Client: The target is an acyl carrier protein from Thiolapillus sp.

Target sequence: TMIDDPTKDTIVQLAKDYLGENGYLTPPDVTLKSGLAEELELDSLDSVGLLTYIEDTLGFAVPQEEARGIRTLQDIYNCYKEYA

Starting minibinder sequence: QEELERQVNALEGRISDRDRRMLSLMAWHVLYDGEGEPGALSEEAEERRERIFQRFLRILRPFIEKYRSPELVELEEFVIREYRALKEERRRLQ

Consultant: All the structures and effects discussed here are predictions from a structural model, unverified by experiment.

Client: Would you expect I52H to destabilise the binder–target complex?

Consultant: Yes, the complex is predicted to be much less stable. Ile52, on the binder's third helix, rests against the target's Asp43 and Leu45. Histidine keeps the Asp43 contact but loses Leu45, probably because a polar ring is a poor partner for leucine. Ile52 stays.

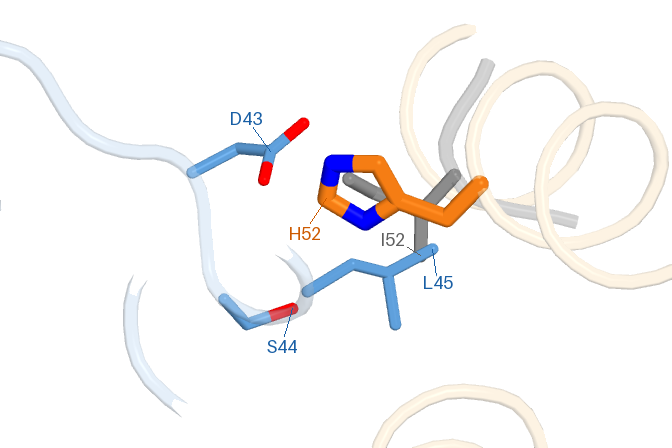
I52H beside target Asp43, Ser44 and Leu45, with the old side chain in gray, the new one in orange and target residues in blue. Only one of the repeated predictions is pictured each time, with dashes for its possible hydrogen bonds; the text goes by what most predictions agree on, which may be fewer bonds.

Client: Does R21W leave binding intact?

Consultant: No, it severely impairs predicted binding. Arg21, on the binder's second helix, lies against target Glu55, forms a salt bridge with it and hydrogen-bonds to the backbone of target Val62. The tryptophan design cannot be placed reliably on the target, so its contacts are unknown, but a bulky, neutral ring could not replace that charge pairing. Arg21 is kept.

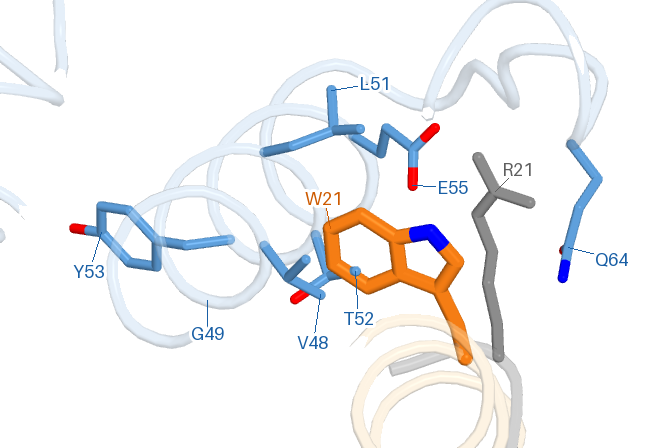
R21W laid onto the parent's pose, near target Val48, Thr52, Glu55 and Gln64.

Client: Is R55K predicted to be an improvement on the parent sequence?

Consultant: Yes, an improvement is predicted. Arg55, on the binder's third helix, forms salt bridges with target Asp43 and Asp46 and touches Leu45. Lysine preserves all of this and also settles against Asp43. Its slimmer tip may fit this acidic patch more comfortably while supplying the same charge. R55K joins the parent sequence.

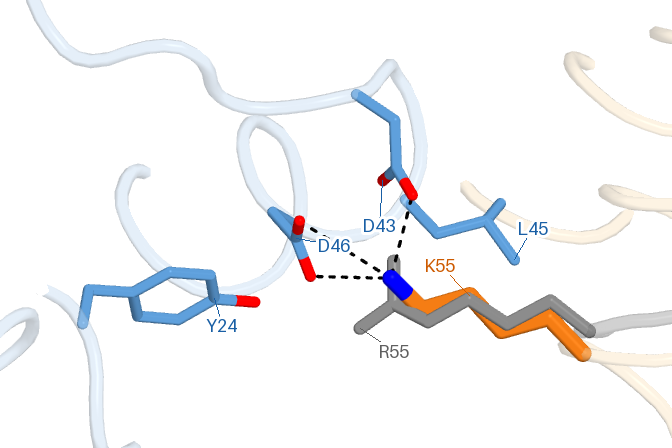
R55K with target Tyr24, Asp43, Leu45 and Asp46.

Client: Does M26V improve binding to the target?

Consultant: No, it makes predicted binding far worse. Met26, on the binder's second helix, meets target Leu45 and Val48, and so does valine. Elsewhere, binder Val30 reaches Leu45, while binder Arg21 gains a backbone hydrogen bond with target Gln64 and stops packing against Glu55. These shifts do not readily explain the loss. A short, beta-branched side chain may fill the space less well and suit the helix less. Met26 stays.

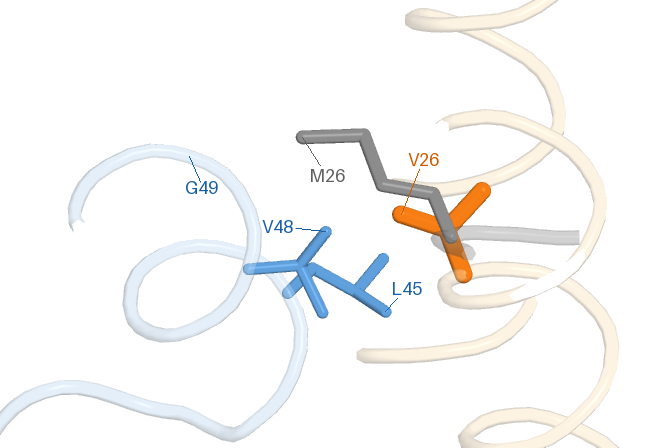
M26V facing target Leu45, Val48 and Gly49.

Client: Do L25F and M26F together tend to improve or spoil binding?

Consultant: They are predicted to spoil it badly. On the binder's second helix, Leu25 touches target Val48, Gln64 and Ala67, and Phe25 gives up Ala67. Phe26 keeps methionine's partners and adds target Gly49. Binder His29 gains Val48, but Ile59 loses target Leu45 and Arg21 no longer lies against Glu55. Two rigid rings may crowd the interface, though neither mutation can be blamed separately. Both are dropped.

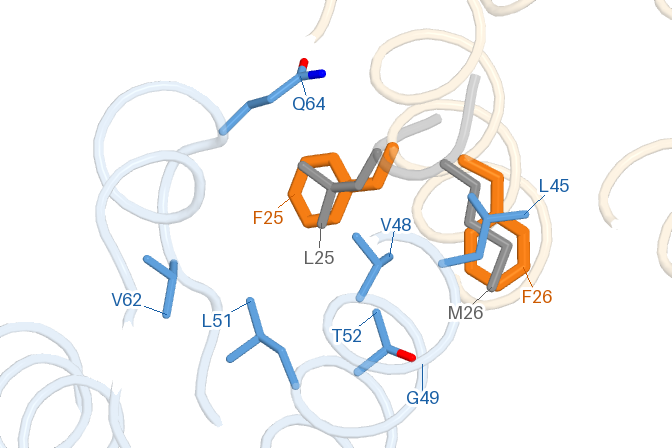
L25F and M26F with target Leu45, Val48, Gly49 and Gln64.

Client: Would you expect M26T to destabilise the complex?

Consultant: Yes, strong destabilisation is expected. Threonine still reaches target Leu45 and Val48, and binder Arg21 again loses its packing against Glu55. Since both threonine and the nonpolar valine fare poorly, their shared short, branched shape is a likelier cause than polarity alone. The parent keeps Met26.

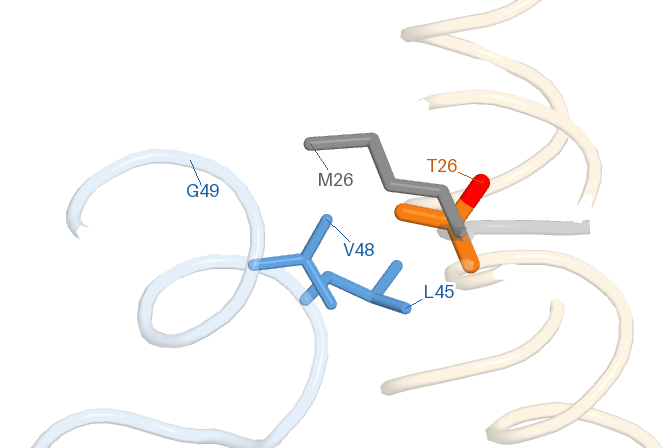
M26T next to target Leu45, Val48 and Gly49.

Client: Does V73A leave binding intact?

Consultant: Yes, predicted binding is essentially untouched. This position is on the binder's fourth helix, where neither valine nor alanine makes lasting contact with the target. With no gain, the mutation is not carried forward.

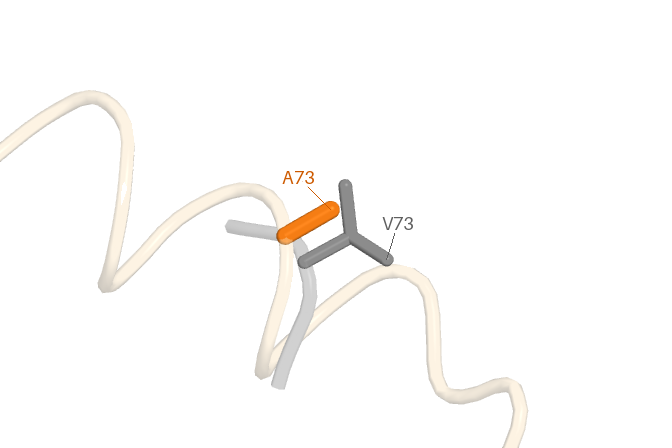
V73A, with no target residue close enough to draw.

Client: Is the F56G design predicted to improve on the parent sequence?

Consultant: No, the two come out roughly equal. Phe56, on the binder's third helix, only grazes target Leu45, as does glycine. Binder His29 picks up target Val48, Val30 picks up Leu45, and Arg21 trades its packing against Glu55 for a backbone hydrogen bond with Gln64. The ring seems to add little to the interface, although glycine generally makes helices less stable. Phe56 remains.

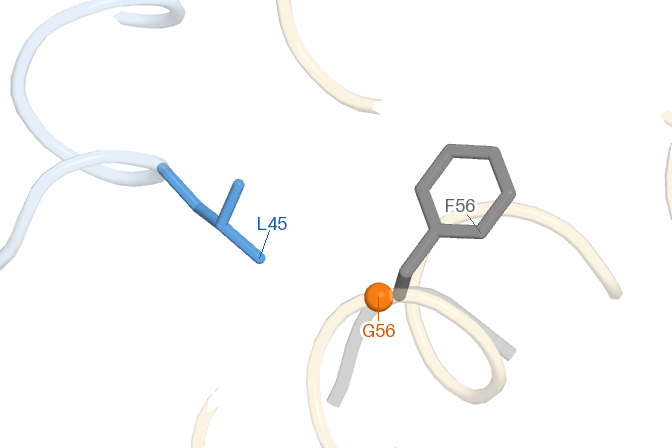
F56G near target Leu45.

Client: Does H29F improve binding to the target?

Consultant: Yes, predicted binding improves. His29, on the binder's second helix, touches target Ser44, whereas phenylalanine lies against Val48, Ala67 and Arg68. A nonpolar ring plausibly suits those small hydrophobic side chains and the arginine's hydrocarbon stem. Binder Asp33 and Glu37 also gain salt bridges with target Arg68, and Trp28 reaches Gln64. Binder Arg21 loses its packing against Glu55 here too, so that loss alone is unlikely to explain the results at position 26. H29F is carried forward with R55K.

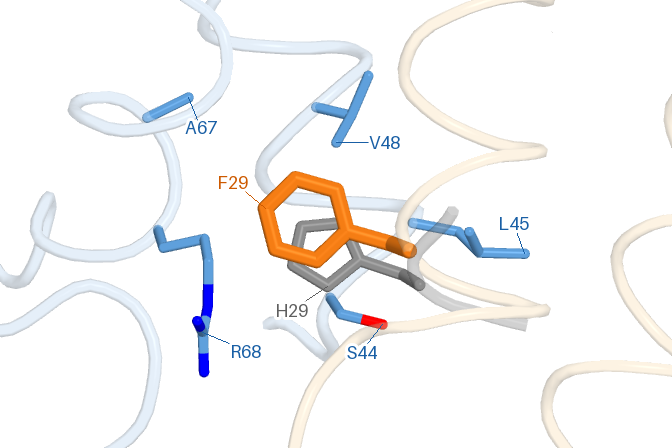
H29F among target Ser44, Leu45, Val48, Ala67 and Arg68.

Client: Does D33E tend to improve or spoil binding?

Consultant: It seems to do neither in the predictions. This binder loop residue exchanges its salt bridge with target Arg68 for a hydrogen bond to Ser44. Binder Arg18 gains a salt bridge with target Asp56, Ser24 a hydrogen bond to Gln64, and Phe29 a contact with Ser44. Against that, binder Trp28 loses Gln64 and Glu37 loses its bridge to Arg68. The changes appear to cancel, and the parent is unchanged.

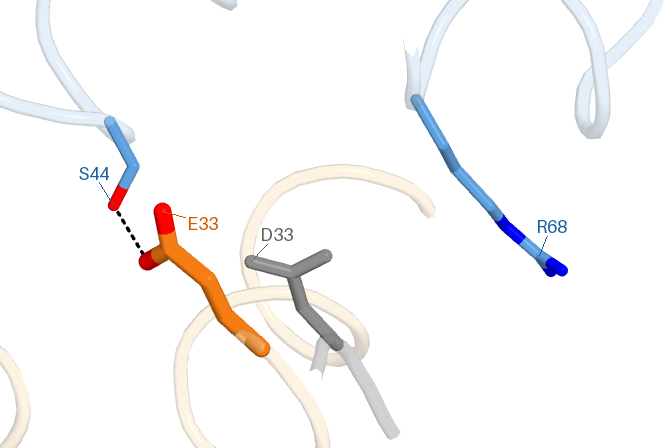
D33E with target Ser44 and Arg68.

Client: Would you expect R68G, at the binder's own Arg68, to destabilise the complex?

Consultant: No, stability is expected to stay about the same. The binder's Arg68 sits in a loop, and neither it nor glycine engages the target consistently. The mutation is set aside.

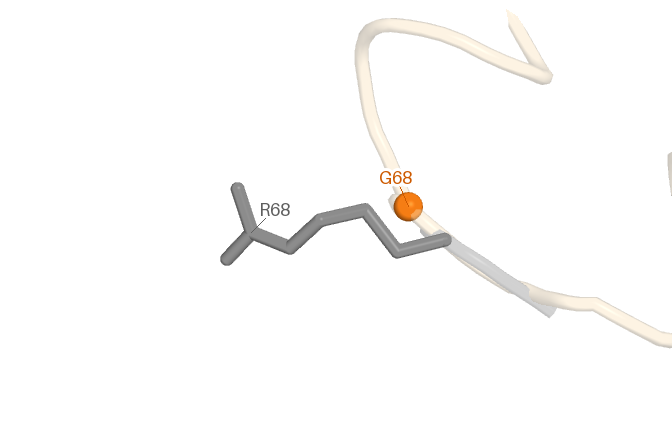
The binder's R68G mutation, with no target residue near enough to show.

Client: Do D33E and R81E together leave binding intact?

Consultant: Yes, modelled binding hardly changes. Binder residue 33 again swaps target Arg68 for Ser44, with the same surrounding shifts as for D33E alone. Position 81, on the binder's fourth helix, has no lasting target contact with either charge, so reversing it seems to add nothing. This pair is not adopted.

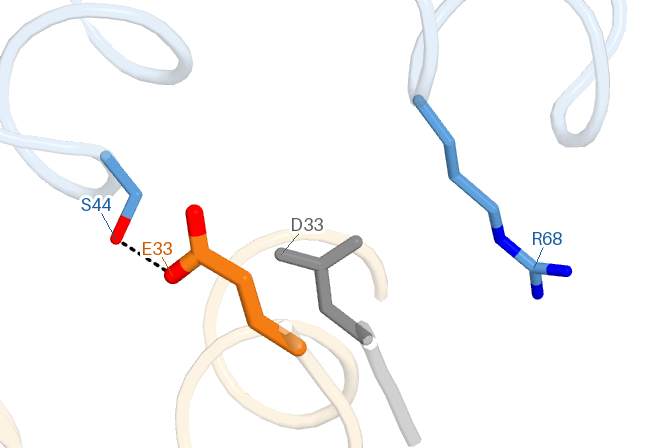
D33E in the design that also carries R81E, beside target Ser44 and Arg68.

Client: Is the design with F29Y and G34Y predicted to improve on the parent sequence?

Consultant: No, it is a predicted step backward. Binder Tyr29 keeps target Val48 and Arg68 but exchanges Ala67 for Ser44. In the binder's loop, Gly34 brushes target Arg68, while Tyr34 finds no steady partner. Binder Asp33 and Glu37 lose their bridges to Arg68 and Trp28 loses Gln64, although Arg18 gains a bridge to target Asp56. The added hydroxyl may suit the nonpolar patch poorly, or the loop may need glycine's flexibility; this design cannot separate the two. Phe29 and Gly34 stay.

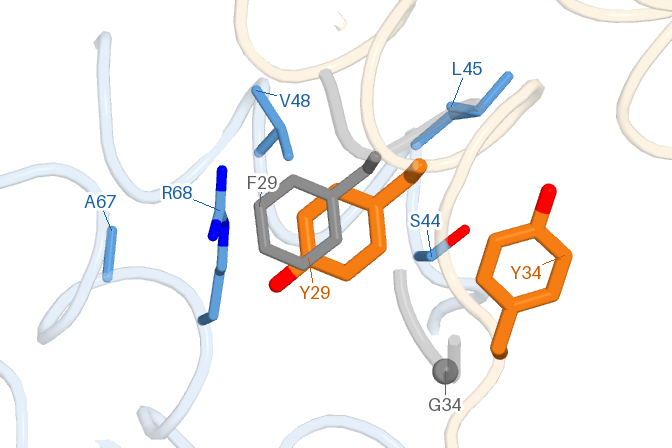
F29Y and G34Y with target Ser44, Leu45, Val48, Ala67 and Arg68.

Client: Does G36D improve binding to the target?

Consultant: No, it is predicted to be roughly neutral. Gly36, in a binder loop, has no regular target contact, while aspartate forms a salt bridge with target Arg68. That arginine already pairs with binder Asp33 and Glu37, so another acidic partner may have little to offer. Gly36 is retained.

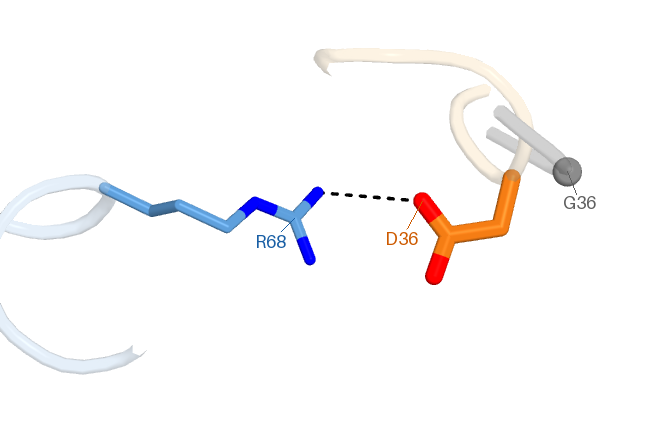
G36D and target Arg68.

Client: Does K55S tend to improve or spoil binding?

Consultant: It is expected to spoil it. Binder Lys55 lies against target Asp43 and Leu45 and forms salt bridges with Asp43 and Asp46. Serine only skims Asp43 and Leu45 and makes no bridges, and binder Ile52 also loses Asp43. Taken with the arginine comparison, this suggests that the position needs both reach and positive charge. Lys55 stays.

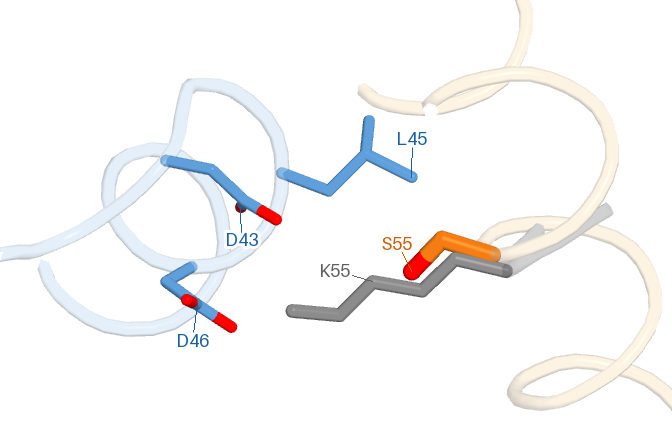
K55S facing target Asp43, Leu45 and Asp46.

Client: Would you expect S16E with E71H to destabilise the complex?

Consultant: No, computed stability stays much the same. Position 16 is in a binder loop and position 71 is on the fourth helix, and neither holds a target contact before or after mutation. Neither change is kept.

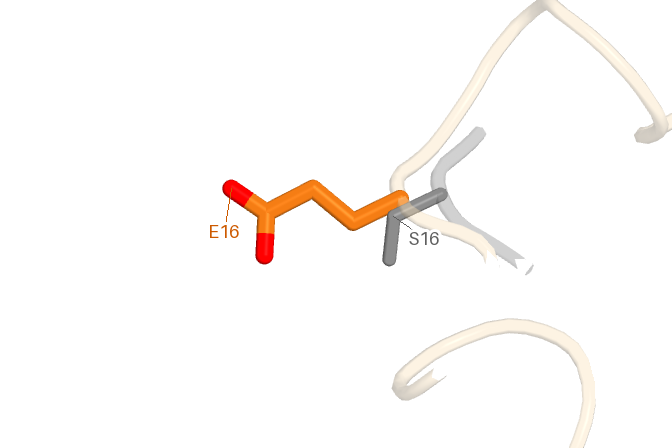
S16E, with no target residue within drawing range.

Client: Do R20W and D33E together leave binding intact?

Consultant: Yes, and they improve predicted binding. Position 20, on the binder's second helix, makes no persistent target contact as arginine or tryptophan, and residue 33 again trades target Arg68 for a hydrogen bond to Ser44. Binder Arg18 gains packing against target Thr52 and a salt bridge with Asp56. Binder Arg21 meets Ala61 but loses its hydrogen bond to the Val62 backbone, and Leu25 and Trp28 both lose target Gln64.

Since D33E alone is neutral, the gain probably involves Trp20, either by itself or together with Glu33. It might alter how the helix sits, but the contacts do not establish a mechanism. Both mutations enter the parent sequence.

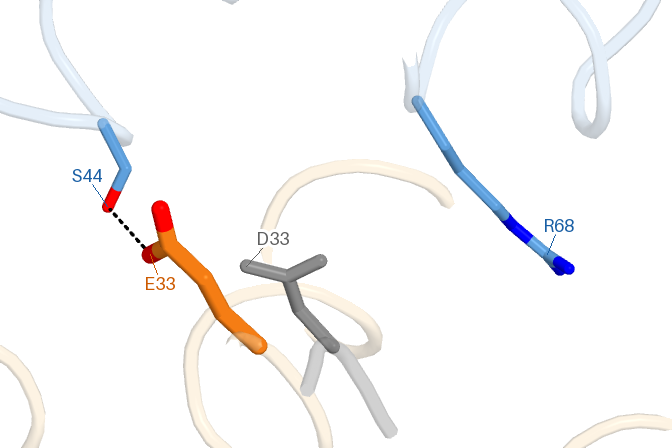
D33E in the design that also carries R20W, beside target Ser44 and Arg68.

Client: Is the design with I52L and E74R predicted to improve on that parent?

Consultant: No, they come out about level. Binder Leu52 touches target Asp43 and Leu45 just as isoleucine does, and binder Val30 gains Leu45. Position 74, on the fourth helix, makes no sustained target contact either way. Set beside the histidine result, this suggests that position 52 favors an aliphatic side chain but tolerates different branching. The parent stands.

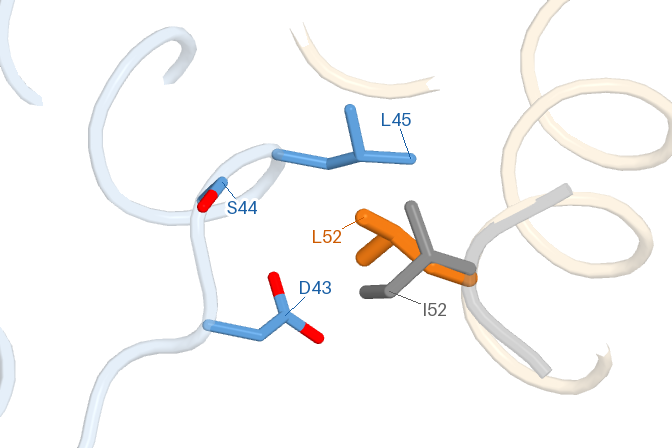
I52L with target Asp43, Ser44 and Leu45.

Client: Which design ranks best overall?

Consultant: The one carrying R20W, H29F, D33E and R55K. It is predicted to bind far better than the starting sequence, and its interface is modelled with confidence.

Its sequence: QEELERQVNALEGRISDRDWRMLSLMAWFVLYEGEGEPGALSEEAEERRERIFQKFLRILRPFIEKYRSPELVELEEFVIREYRALKEERRRLQ

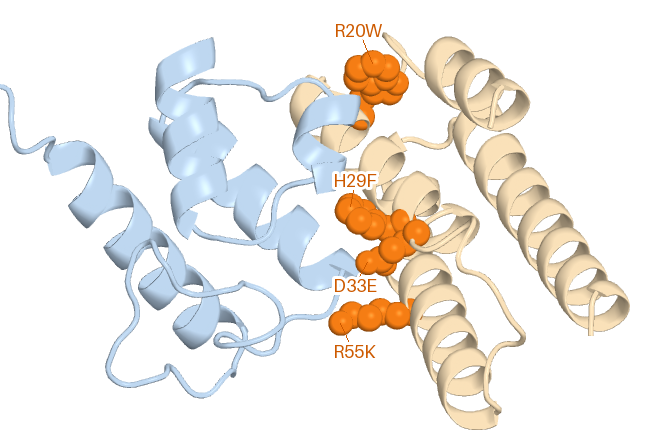
The whole final complex, with the target in pale blue, the binder in pale orange and the side chains that differ from the start as orange spheres.

Client: What does this target want from a binder?

Consultant: The predictions favor a nonpolar centre flanked by positive charges, presented by the binder's second and third helices. Binder Leu25, Met26 and Phe29 cover target Val48, while Met26, Ile52 and Ile59 surround Leu45. Binder Met22 rests on target Thr52, and Trp28 on Arg68. Position 26 appears to want a long, flexible side chain, position 29 a nonpolar ring, and position 52 isoleucine or leucine.

On one flank, binder Arg18 and Arg21 pair with target Asp56 and Glu55. On the other, position 55 pairs with target Asp43 and Asp46, with lysine preferred to arginine. Binder Trp20 and Glu33 are favored as a pair, for reasons that remain unclear.

The predictions argue against short, branched residues at 26, phenylalanines at both 25 and 26, tyrosines at both 29 and 34, tryptophan at 21, histidine at 52 and serine at 55. An extra acidic partner for target Arg68 makes little predicted difference, as do most mutations away from the interface.